The target was a DUF4276 domain-containing protein from Methanomicrobiaceae, a family of methane-producing archaea; the chain modelled may be one domain of it.

Target sequence: MTPSPLYVLLEGPDDERFFSRIVRPLLAENGYEMRVWKYACEKRQLTINLLHAVKKGGHAYIFVRDLDRTPYARLRVQETLDRFGHAIDPEMVVIVVPEIEGWYLAGVSEGAAARLGVCVPSWRTDRITKEVFRSLIPRGISRIEFMQAILEEYDVALARKKNRSFRFFMDWFVDGERLTAGGEKSPDFSSGRGIG

The binder was a nanobody of 122 residues, numbered sequentially along the chain shown rather than by an antibody scheme.

Starting binder sequence: QVQLQESGGGLVQAGGSLRLSCAASGTISFRYDMGWYRQAPGKEREFVATISSGGYPEYADSVKGRFTISRDNAKNTVYLQMNSLKPEDTAVYYCAVISVYTDPETGDADYWGQGTQVTVSS

Predicted starting complex, target first:
């Protein structure tokens, strides 16, 4: 059977790199063909037109945006609704906390950190901003090289423990019911992931 | 508007166990976790445990290995099994609903219960 399209609306290239390397294979395992739309470089009306076409075609989408310095996720969701109107369903908005760099670092195991020459300053990455991320880049490599090196050894299971927004995204949009009408809850998260 | 009702508090000897329950009267979006906080006299309210709608628990360090949080989504109810209780666990325990995006240790919950007293005698 042909995989179902899933439109993933992303802000920019760092998000696209992460989703393409880490998320696309996981979605494919669940029968979804990920299609990226980078909304930050597009006129608002073109994104609205895409969303209407996606919905009219009966296809799923998610709209991904960072929390950045906004104190509450609900404000980011409201800003998105204000910008795109009825084209956006609030339940399909995914917030990245604090920014995609936190998701990058969440999957860096102790072994990978040692090989990369990086010391991640905290167990949880929910507060690691792009400024902190930039400070962690080892001498002699670019930001993009560092990001690519992280993704080569990325540990998804670890990332679910280290970043709350990544865990929520995985639980509901990759493993859960939000992309399908008949999706099932994952009753075993407490036995596999939540026992510490 | 969500109403939270705690039950199961009481007096117990050190080393004993209690099971707290919290029933929610309204619909709770998958964007929210349910959990427990506690406040001892003269101290700030502190995080104890949360559980996501997908069943992923988080615990404060002080209770790991002794407390287990669980959730029955069909009943909109969260449970806290408290084992190996110590006198320092004495507090009012509050049920809470908190955004999945909020750090439970430093952030604020969106909804609070009335609280239930847990007293652990030495």
């Amino acid at each position: 059977m042909t995989p179902s399209p899933l439109y993933v609306l992303l802000e920019g290239p760092d998000d696209e790199r992460f989703f393409s390397r880490i998320v696309r294979p996981l979605l494919a395992e669940n029968g979804y063909e990920m299609r990226v739309w980078k909304y930050a470089c597009e006129k608002r009306q073109l994104t609205i037109n895409l969303l209407h076409a996606v919905k009219k075609g009966g296809h799923a989408y998610i709209f991904v945006r960072d929390l950045d310095r906004t104190p509450y996720a609900r404000l980011r969701v409201q800003e998105t609704l204000d910008r795109f109107g009825h084209a956006i369903d609030p339940e399909m908005v995914v917030i990245v906390v604090p920014e995609i760099e936190g998701w990058y670092l969440a999957g860096v195991s102790e072994g990978a950190a040692a090989r990369l020459g990086v010391c991640v300053p905290s167990w949880r990455t929910d507060r690691i901003t792009k400024e902190v991320f930039r400070s962690l880049i080892p001498r002699g490599i670019s930001r993009i090289e560092f990001m690519q090196a992280i993704l080569e050894e990325y540990d998804v299971a670890l990332a679910r423990k280290k970043n709350r927004s990544f865990r929520f995204f995985m639980d509901w949009f990759v493993d859960g019911e939000r992309l399908t009408a008949g999706g099932e809850k994952s009753p075993d998260f407490s036995s596999g992931r939540g026992i510490g | 508007q969500v109403q939270l009702q705690e039950s199961g508090g009481g007096l117990v000897q050190a080393g004993g166990s209690l099971r707290l329950s919290c029933a929610a009267s309204g619909t709770i979006s998958f964007r929210y976790d349910m959990g427990w906080y506690r406040q001892a006299p003269g101290k700030e309210r502190e995080f104890v445990a949360t559980i996501s709608s997908g069943g992923y628990p988080e615990y404060a360090d002080s209770v790991k290995g002794r407390f287990t949080i669980s959730r029955d989504n069909a009943k909109n109810t969260v449970y806290l099994q408290m084992n190996s209780l110590k006198p320092e666990d004495t507090a009012v325990y509050y049920c809470a609903v908190i955004s999945v995006y909020t750090d439970p240790e430093t952030g604020d919950a969106d909804y609070w219960g009335q609280g239930t007293q847990v007293t652990v005698s030495s």

The site on the target combined two surfaces. One was basic, with Arg74, Arg124, Arg127, Lys161, Arg164 and Arg167. The other was greasy and aromatic, centred on Phe168, Trp172 and Phe173, with the strand residues Val93 to Ile95 close by. In the starting complex, binder Phe30 lay against the aromatic surface and Arg31 hydrogen-bonded to the backbone of target Pro90, Glu91 and Val93. Binder Glu58 formed salt bridges with Arg124, Arg164 and Arg167, Asp103 formed one with Arg127, and Tyr101 sat among Ala73, Ile95, Val97, Ser165 and Phe168. Structures and binding changes alike were computed, and no measurement has confirmed them.

The first design combined p.Phe30Arg and p.Gly54Ser, in the first and second binding loops (CDR1 and CDR2), with p.Thr102Ser in the third (CDR3). Phe30 had touched target Phe168, Trp172, Phe173 and Arg178; Gly54 and Thr102 had made only marginal contact, with Trp172 and Arg164 respectively. Introducing the three together was predicted to raise binding to the target by a large margin, and all three were carried forward. In the new model Arg30 lay along Trp172, Pro187 and Phe189, Ser54 hydrogen-bonded to Asp171, and the backbone of Ser102 hydrogen-bonded to Arg164. The added polar contacts probably helped, but the trio could not be split into individual contributions.

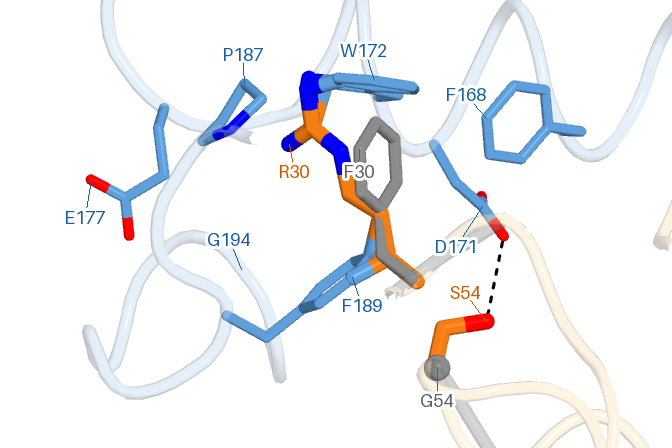
p.Phe30Arg and p.Gly54Ser, with old side chains in gray, new ones in orange and target residues, including Asp171, Trp172, Pro187 and Phe189, in blue. The close-ups each come from a single predicted structure, whose polar contacts are dashed; the text follows the consensus of the predictions, so the two can differ.

The next design carried p.Gly107Ala, in CDR3, where the glycine had no lasting contact with the target. Bearing this substitution, the binder was predicted to bind with essentially unchanged strength, and the incumbent stayed as it was. Ala107 made no lasting contact either, so one extra methyl group probably had nothing to act on.

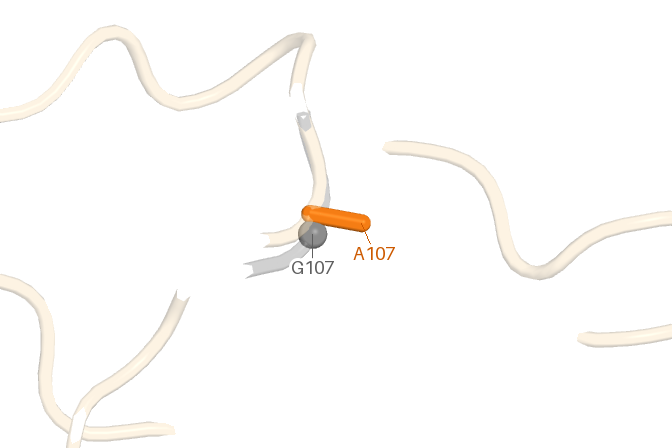
p.Gly107Ala in the binder, with no target residue close enough to be drawn.

Another design joined p.Thr50Ile and p.Tyr56Val, both in CDR2, to p.Pro104Ser in CDR3. In the incumbent, Thr50 grazed target Arg164, Tyr56 lay over Lys161 and Arg167, and Pro104 rested on Arg164. Predicted binding verdict, with all three in the binder: much worsened. The incumbent was retained. The model gave no trustworthy placement for the new side chains, so their contacts could not be read. Losing the broad aromatic ring at position 56 may have contributed, but the design did not separate it from the other two changes.

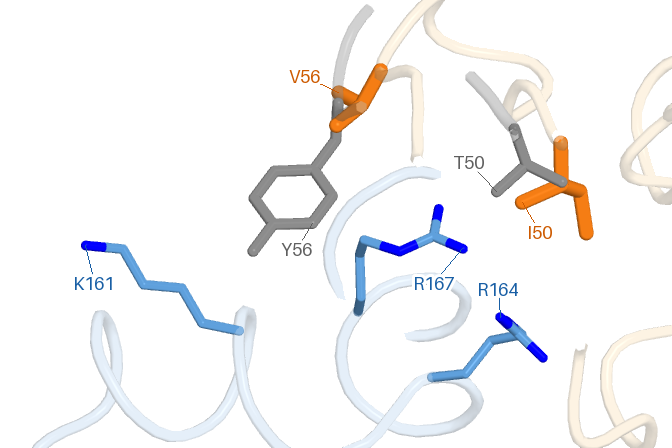
p.Tyr56Val and p.Thr50Ile near target residues Lys161, Arg164 and Arg167.

The following design changed p.Arg31Lys, p.Tyr56Trp and p.Asp103Glu together. Arg31 had bonded to the backbone of Glu91, paired with that residue's acidic side chain and touched Phe168; Tyr56 had covered Lys161 and Arg167; Asp103 had held a salt bridge with Arg127. Should these three be made, recognition of the target was expected to deteriorate badly, so none was kept. Lys31 moved onto Trp172, Trp56 found no lasting partner, and Glu103 preserved the bridge to Arg127. Binder Asp33 gained a salt bridge with Arg167 while Glu58 lost its own to that residue. The loss of the Arg31 contacts with Glu91 was a plausible cause, though not an isolated one.

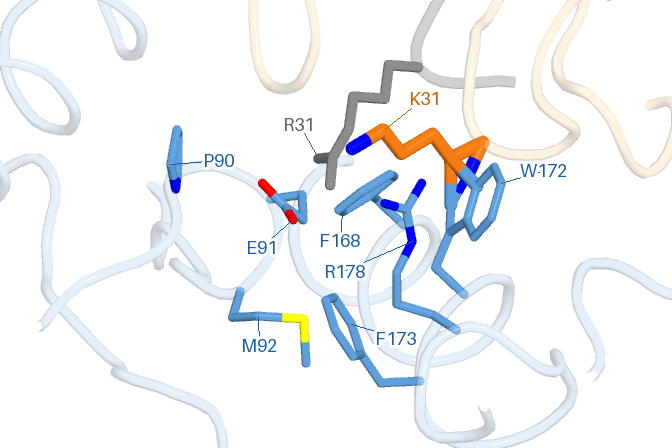
p.Arg31Lys near target residues Pro90, Glu91, Phe168 and Trp172.

Position 30 was then revisited with p.Arg30Met, replacing the arginine that lay along Trp172, Pro187 and Phe189. The substitution left the modelled binder about equally good, and Arg30 remained in the incumbent. Met30 rested on Phe168 and Trp172 instead. A long, nonpolar side chain probably suited this aromatic surface about as well as a charged one.

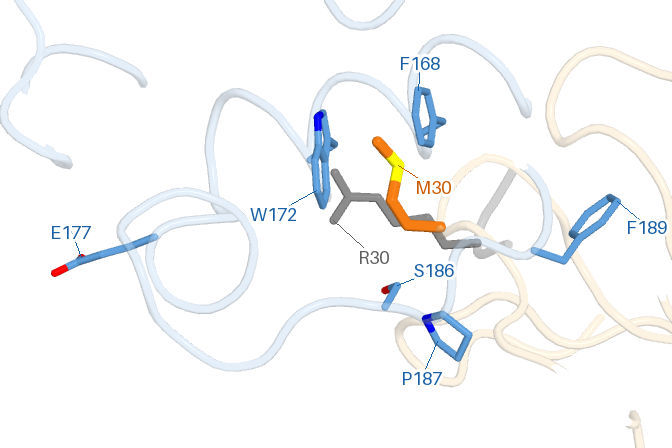
p.Arg30Met near target residues Phe168, Trp172, Pro187 and Phe189.

Next came p.Tyr56Glu, alone, at the tyrosine covering Lys161 and Arg167. Introducing it was predicted to lower binding to the target severely, and Tyr56 was kept. Although an acid might have been expected to pair with those two basic residues, Glu56 made no lasting contact, and the whole binder settled in a different arrangement. The likeliest loss was the tyrosine's aromatic surface, which a carboxylate did not replace.

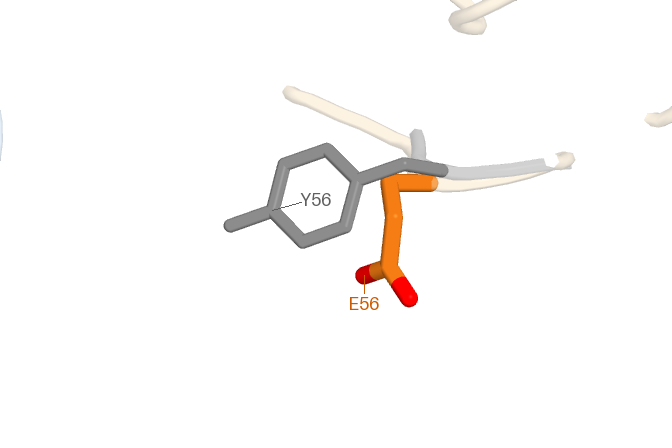
p.Tyr56Glu in the binder, with no target residue close enough to be drawn.

A single change at position 31 followed: p.Arg31Met, replacing the arginine engaged with Glu91 and Phe168. Bearing this substitution, the binder was predicted to bind the target less strongly, and the arginine stayed. Met31 still touched Phe168, and Asp33 gained a salt bridge with Arg167, but the hydrogen bond and salt bridge to Glu91 were gone. Methionine has no charge with which to answer that glutamate, which probably explains the loss.

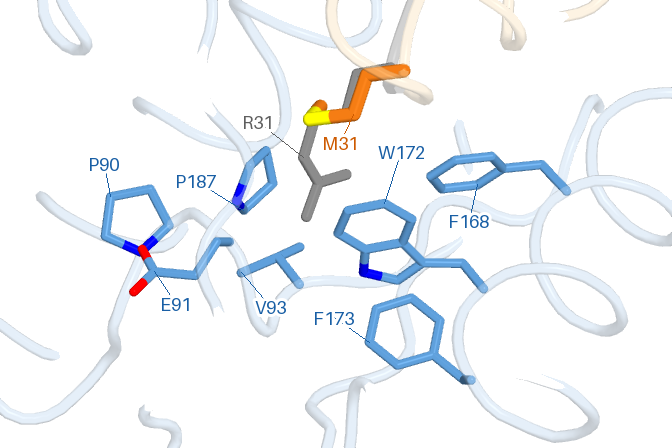
p.Arg31Met near target residues Pro90, Glu91, Val93 and Phe168.

In CDR2, p.Ser53Asn replaced a serine that lay against target Phe189. Predicted binding verdict, with Asn53 in the binder: steady. The incumbent was unchanged. Asn53 leaned on Trp172 instead, and one small polar residue probably served much like the other.

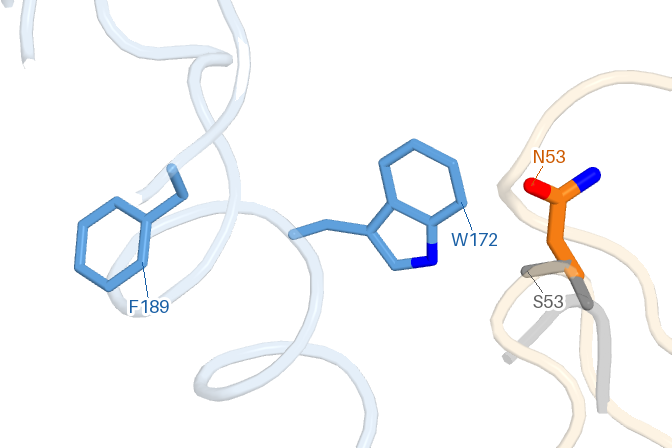
p.Ser53Asn near target residues Trp172 and Phe189.

Back in CDR3, p.Asp108Ile altered an aspartate that only grazed target Tyr72. Should it be made, recognition of the target was expected to deteriorate, so Asp108 was retained. Ile108 actually lay more fully against Tyr72, and Arg30 gained contact with Phe168. The contacts therefore did not account for the result; losing a negative charge near a basic site may have done so.

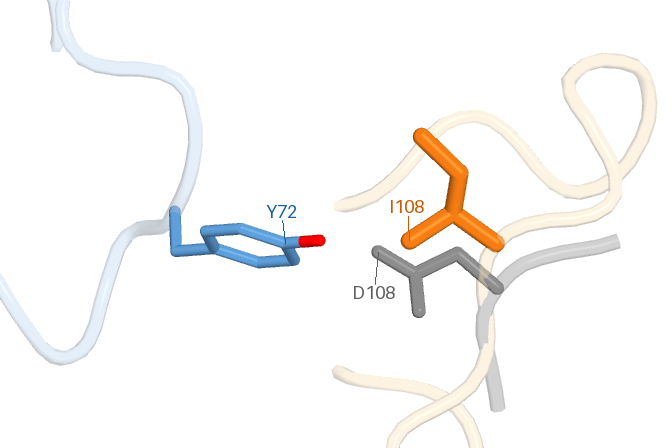
p.Asp108Ile beside target residue Tyr72.

The shorter acid was tried at position 56 as p.Tyr56Asp, again replacing the contacts with Lys161 and Arg167. The substitution left the binder, as modelled, a far weaker one, and it was not adopted. Asp56 had no lasting contact and the binder again settled differently. As with glutamate, a negative charge probably could not stand in for the aromatic ring.

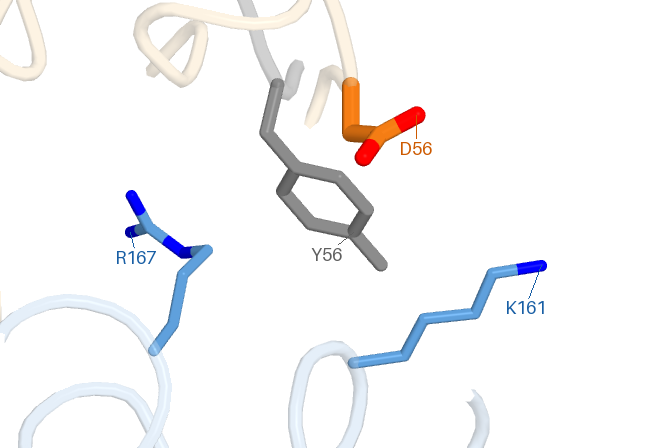
p.Tyr56Asp near target residues Lys161 and Arg167.

The next design made p.Ser99Asp, at a CDR3 serine that grazed target Arg164. Introducing it was predicted to raise binding to the target clearly, and Asp99 was carried forward into a new incumbent. Asp99 itself only skimmed Ala73, while Arg30 gained contact with Phe168 and Ser53 a hydrogen bond to Trp172. An extra negative charge may have suited the basic surroundings, but the direct contacts did not establish this.

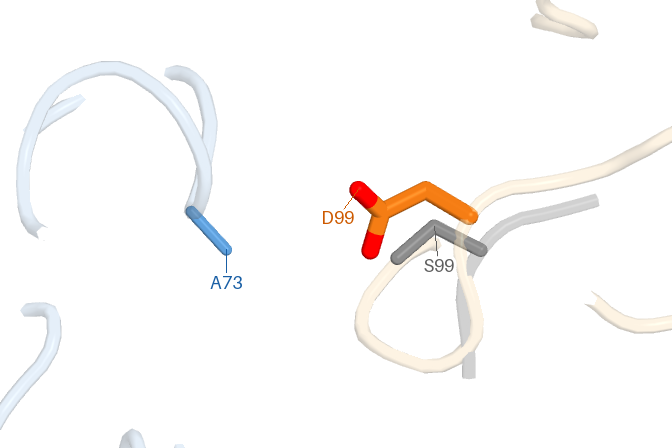
p.Ser99Asp beside target residue Ala73.

On that background came p.Ser54Asp, p.Tyr56Asn and p.Pro104Ser. Ser54 had hydrogen-bonded to Asp171, Tyr56 had covered Arg167 and Pro104 had rested on Arg164. Bearing all three, the binder was predicted to bind the target far less strongly, and none was kept. No reliable placement emerged for the new residues. An aspartate facing Asp171 would probably have been repelled, but the shares of the three changes remained unknown.

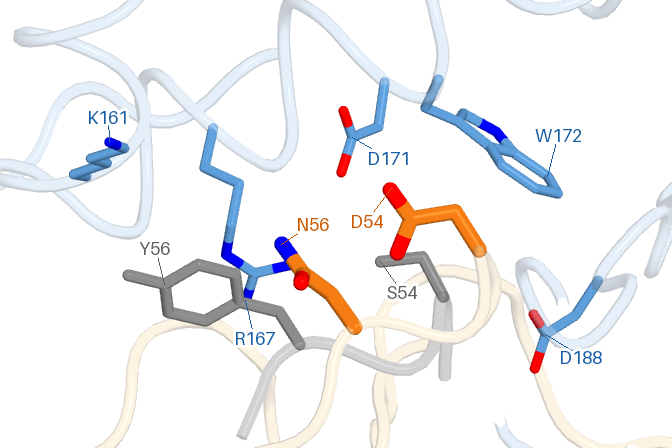
p.Ser54Asp and p.Tyr56Asn near target residues Lys161, Arg167, Asp171 and Trp172.

Then p.Ser102Thr restored the starting residue at a position grazing Arg164. Predicted binding verdict, with Thr102 in the binder: steady, and Ser102 stayed. Thr102 grazed the same arginine, and the additional methyl group probably mattered little.

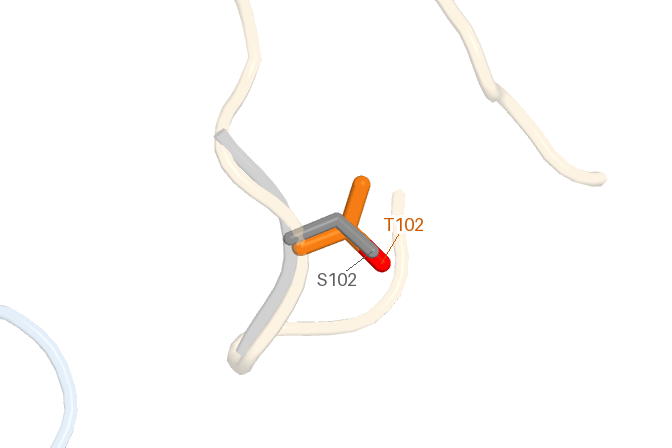
p.Ser102Thr in the binder, with no target residue close enough to be drawn.

Histidine was tested next as p.Tyr56His, where the tyrosine lay over Arg167. Should it be made, recognition of the target was expected to deteriorate, though less drastically than with either acid, and Tyr56 was retained. His56 still touched Arg167, and binder Ile28 reached Phe189. The smaller, more polar ring was probably a poorer cover for the arginine.

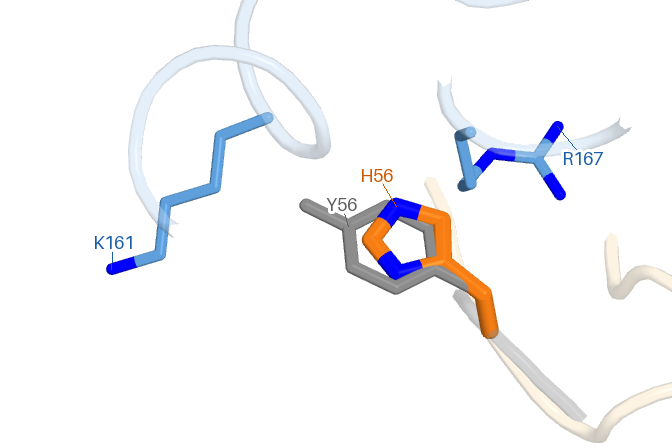
p.Tyr56His near target residues Lys161 and Arg167.

A further design combined p.Arg31Asn, p.Tyr56Asn and p.Ser102Lys. Arg31 had bonded to the backbone of Pro90, Glu91 and Val93, Tyr56 had covered Arg167, and Ser102 had grazed Arg164. Together they left the binder, by prediction, a far weaker one, and the incumbent stood. Asn31 only brushed Phe168, Asn56 hydrogen-bonded to Asp171, and the backbone of Lys102 bonded to Arg164. Arg30 also moved close to the like-charged Arg178. Losing the Arg31 backbone contacts probably hurt, though the design did not isolate that effect.

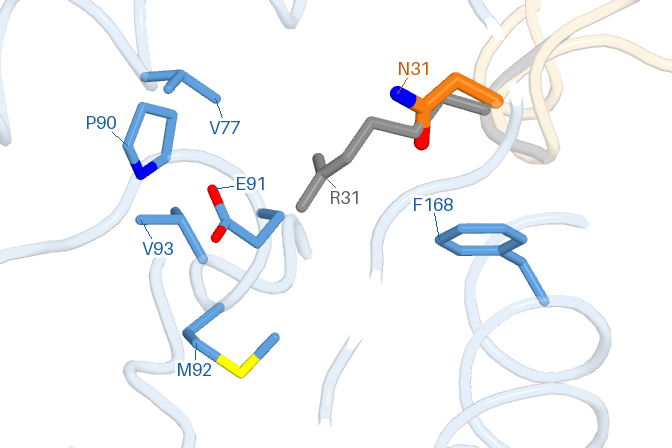
p.Arg31Asn near target residues Pro90, Glu91, Val93 and Phe168.

The best design overall was therefore the start with p.Phe30Arg, p.Gly54Ser, p.Ser99Asp and p.Thr102Ser, predicted to bind much more strongly than the starting binder.

Final binder sequence: QVQLQESGGGLVQAGGSLRLSCAASGTISRRYDMGWYRQAPGKEREFVATISSSGYPEYADSVKGRFTISRDNAKNTVYLQMNSLKPEDTAVYYCAVIDVYSDPETGDADYWGQGTQVTVSS

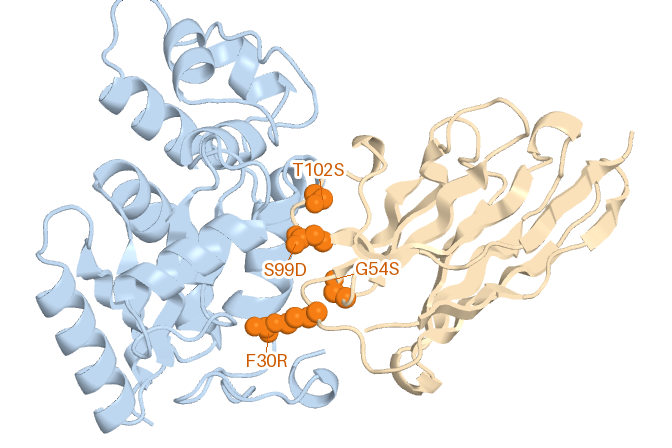
The whole final complex, with the target pale blue, the binder pale orange and the side chains that differ from the start shown as orange spheres.

For this target, the predictions favored a tyrosine at binder position 56, over Arg167: both acids and histidine lost ground there as single changes, and valine, tryptophan and asparagine appeared only in combinations that failed. They favored arginine at 31, reaching Glu91 and the neighboring backbone; methionine alone was worse, while lysine and asparagine were tested only alongside other changes. Position 30 accepted arginine or methionine against the aromatic surface. Positions 53, 102 and 107 tolerated small changes. Acidic residues suited 99 and 108, though direct contacts did not explain why, and Glu58 and Asp103 appeared to anchor the basic patch, with Glu58 never varied and Asp103 varied only in company. Serine at 54 looked suitable beside Asp171, but its own contribution was never isolated. The predictions advised against trading Tyr56 for a charge, stripping the charge from Arg31, or removing the acid at 108. They also counselled caution over an acid at 54 and over replacing Pro104, neither of which was tested alone.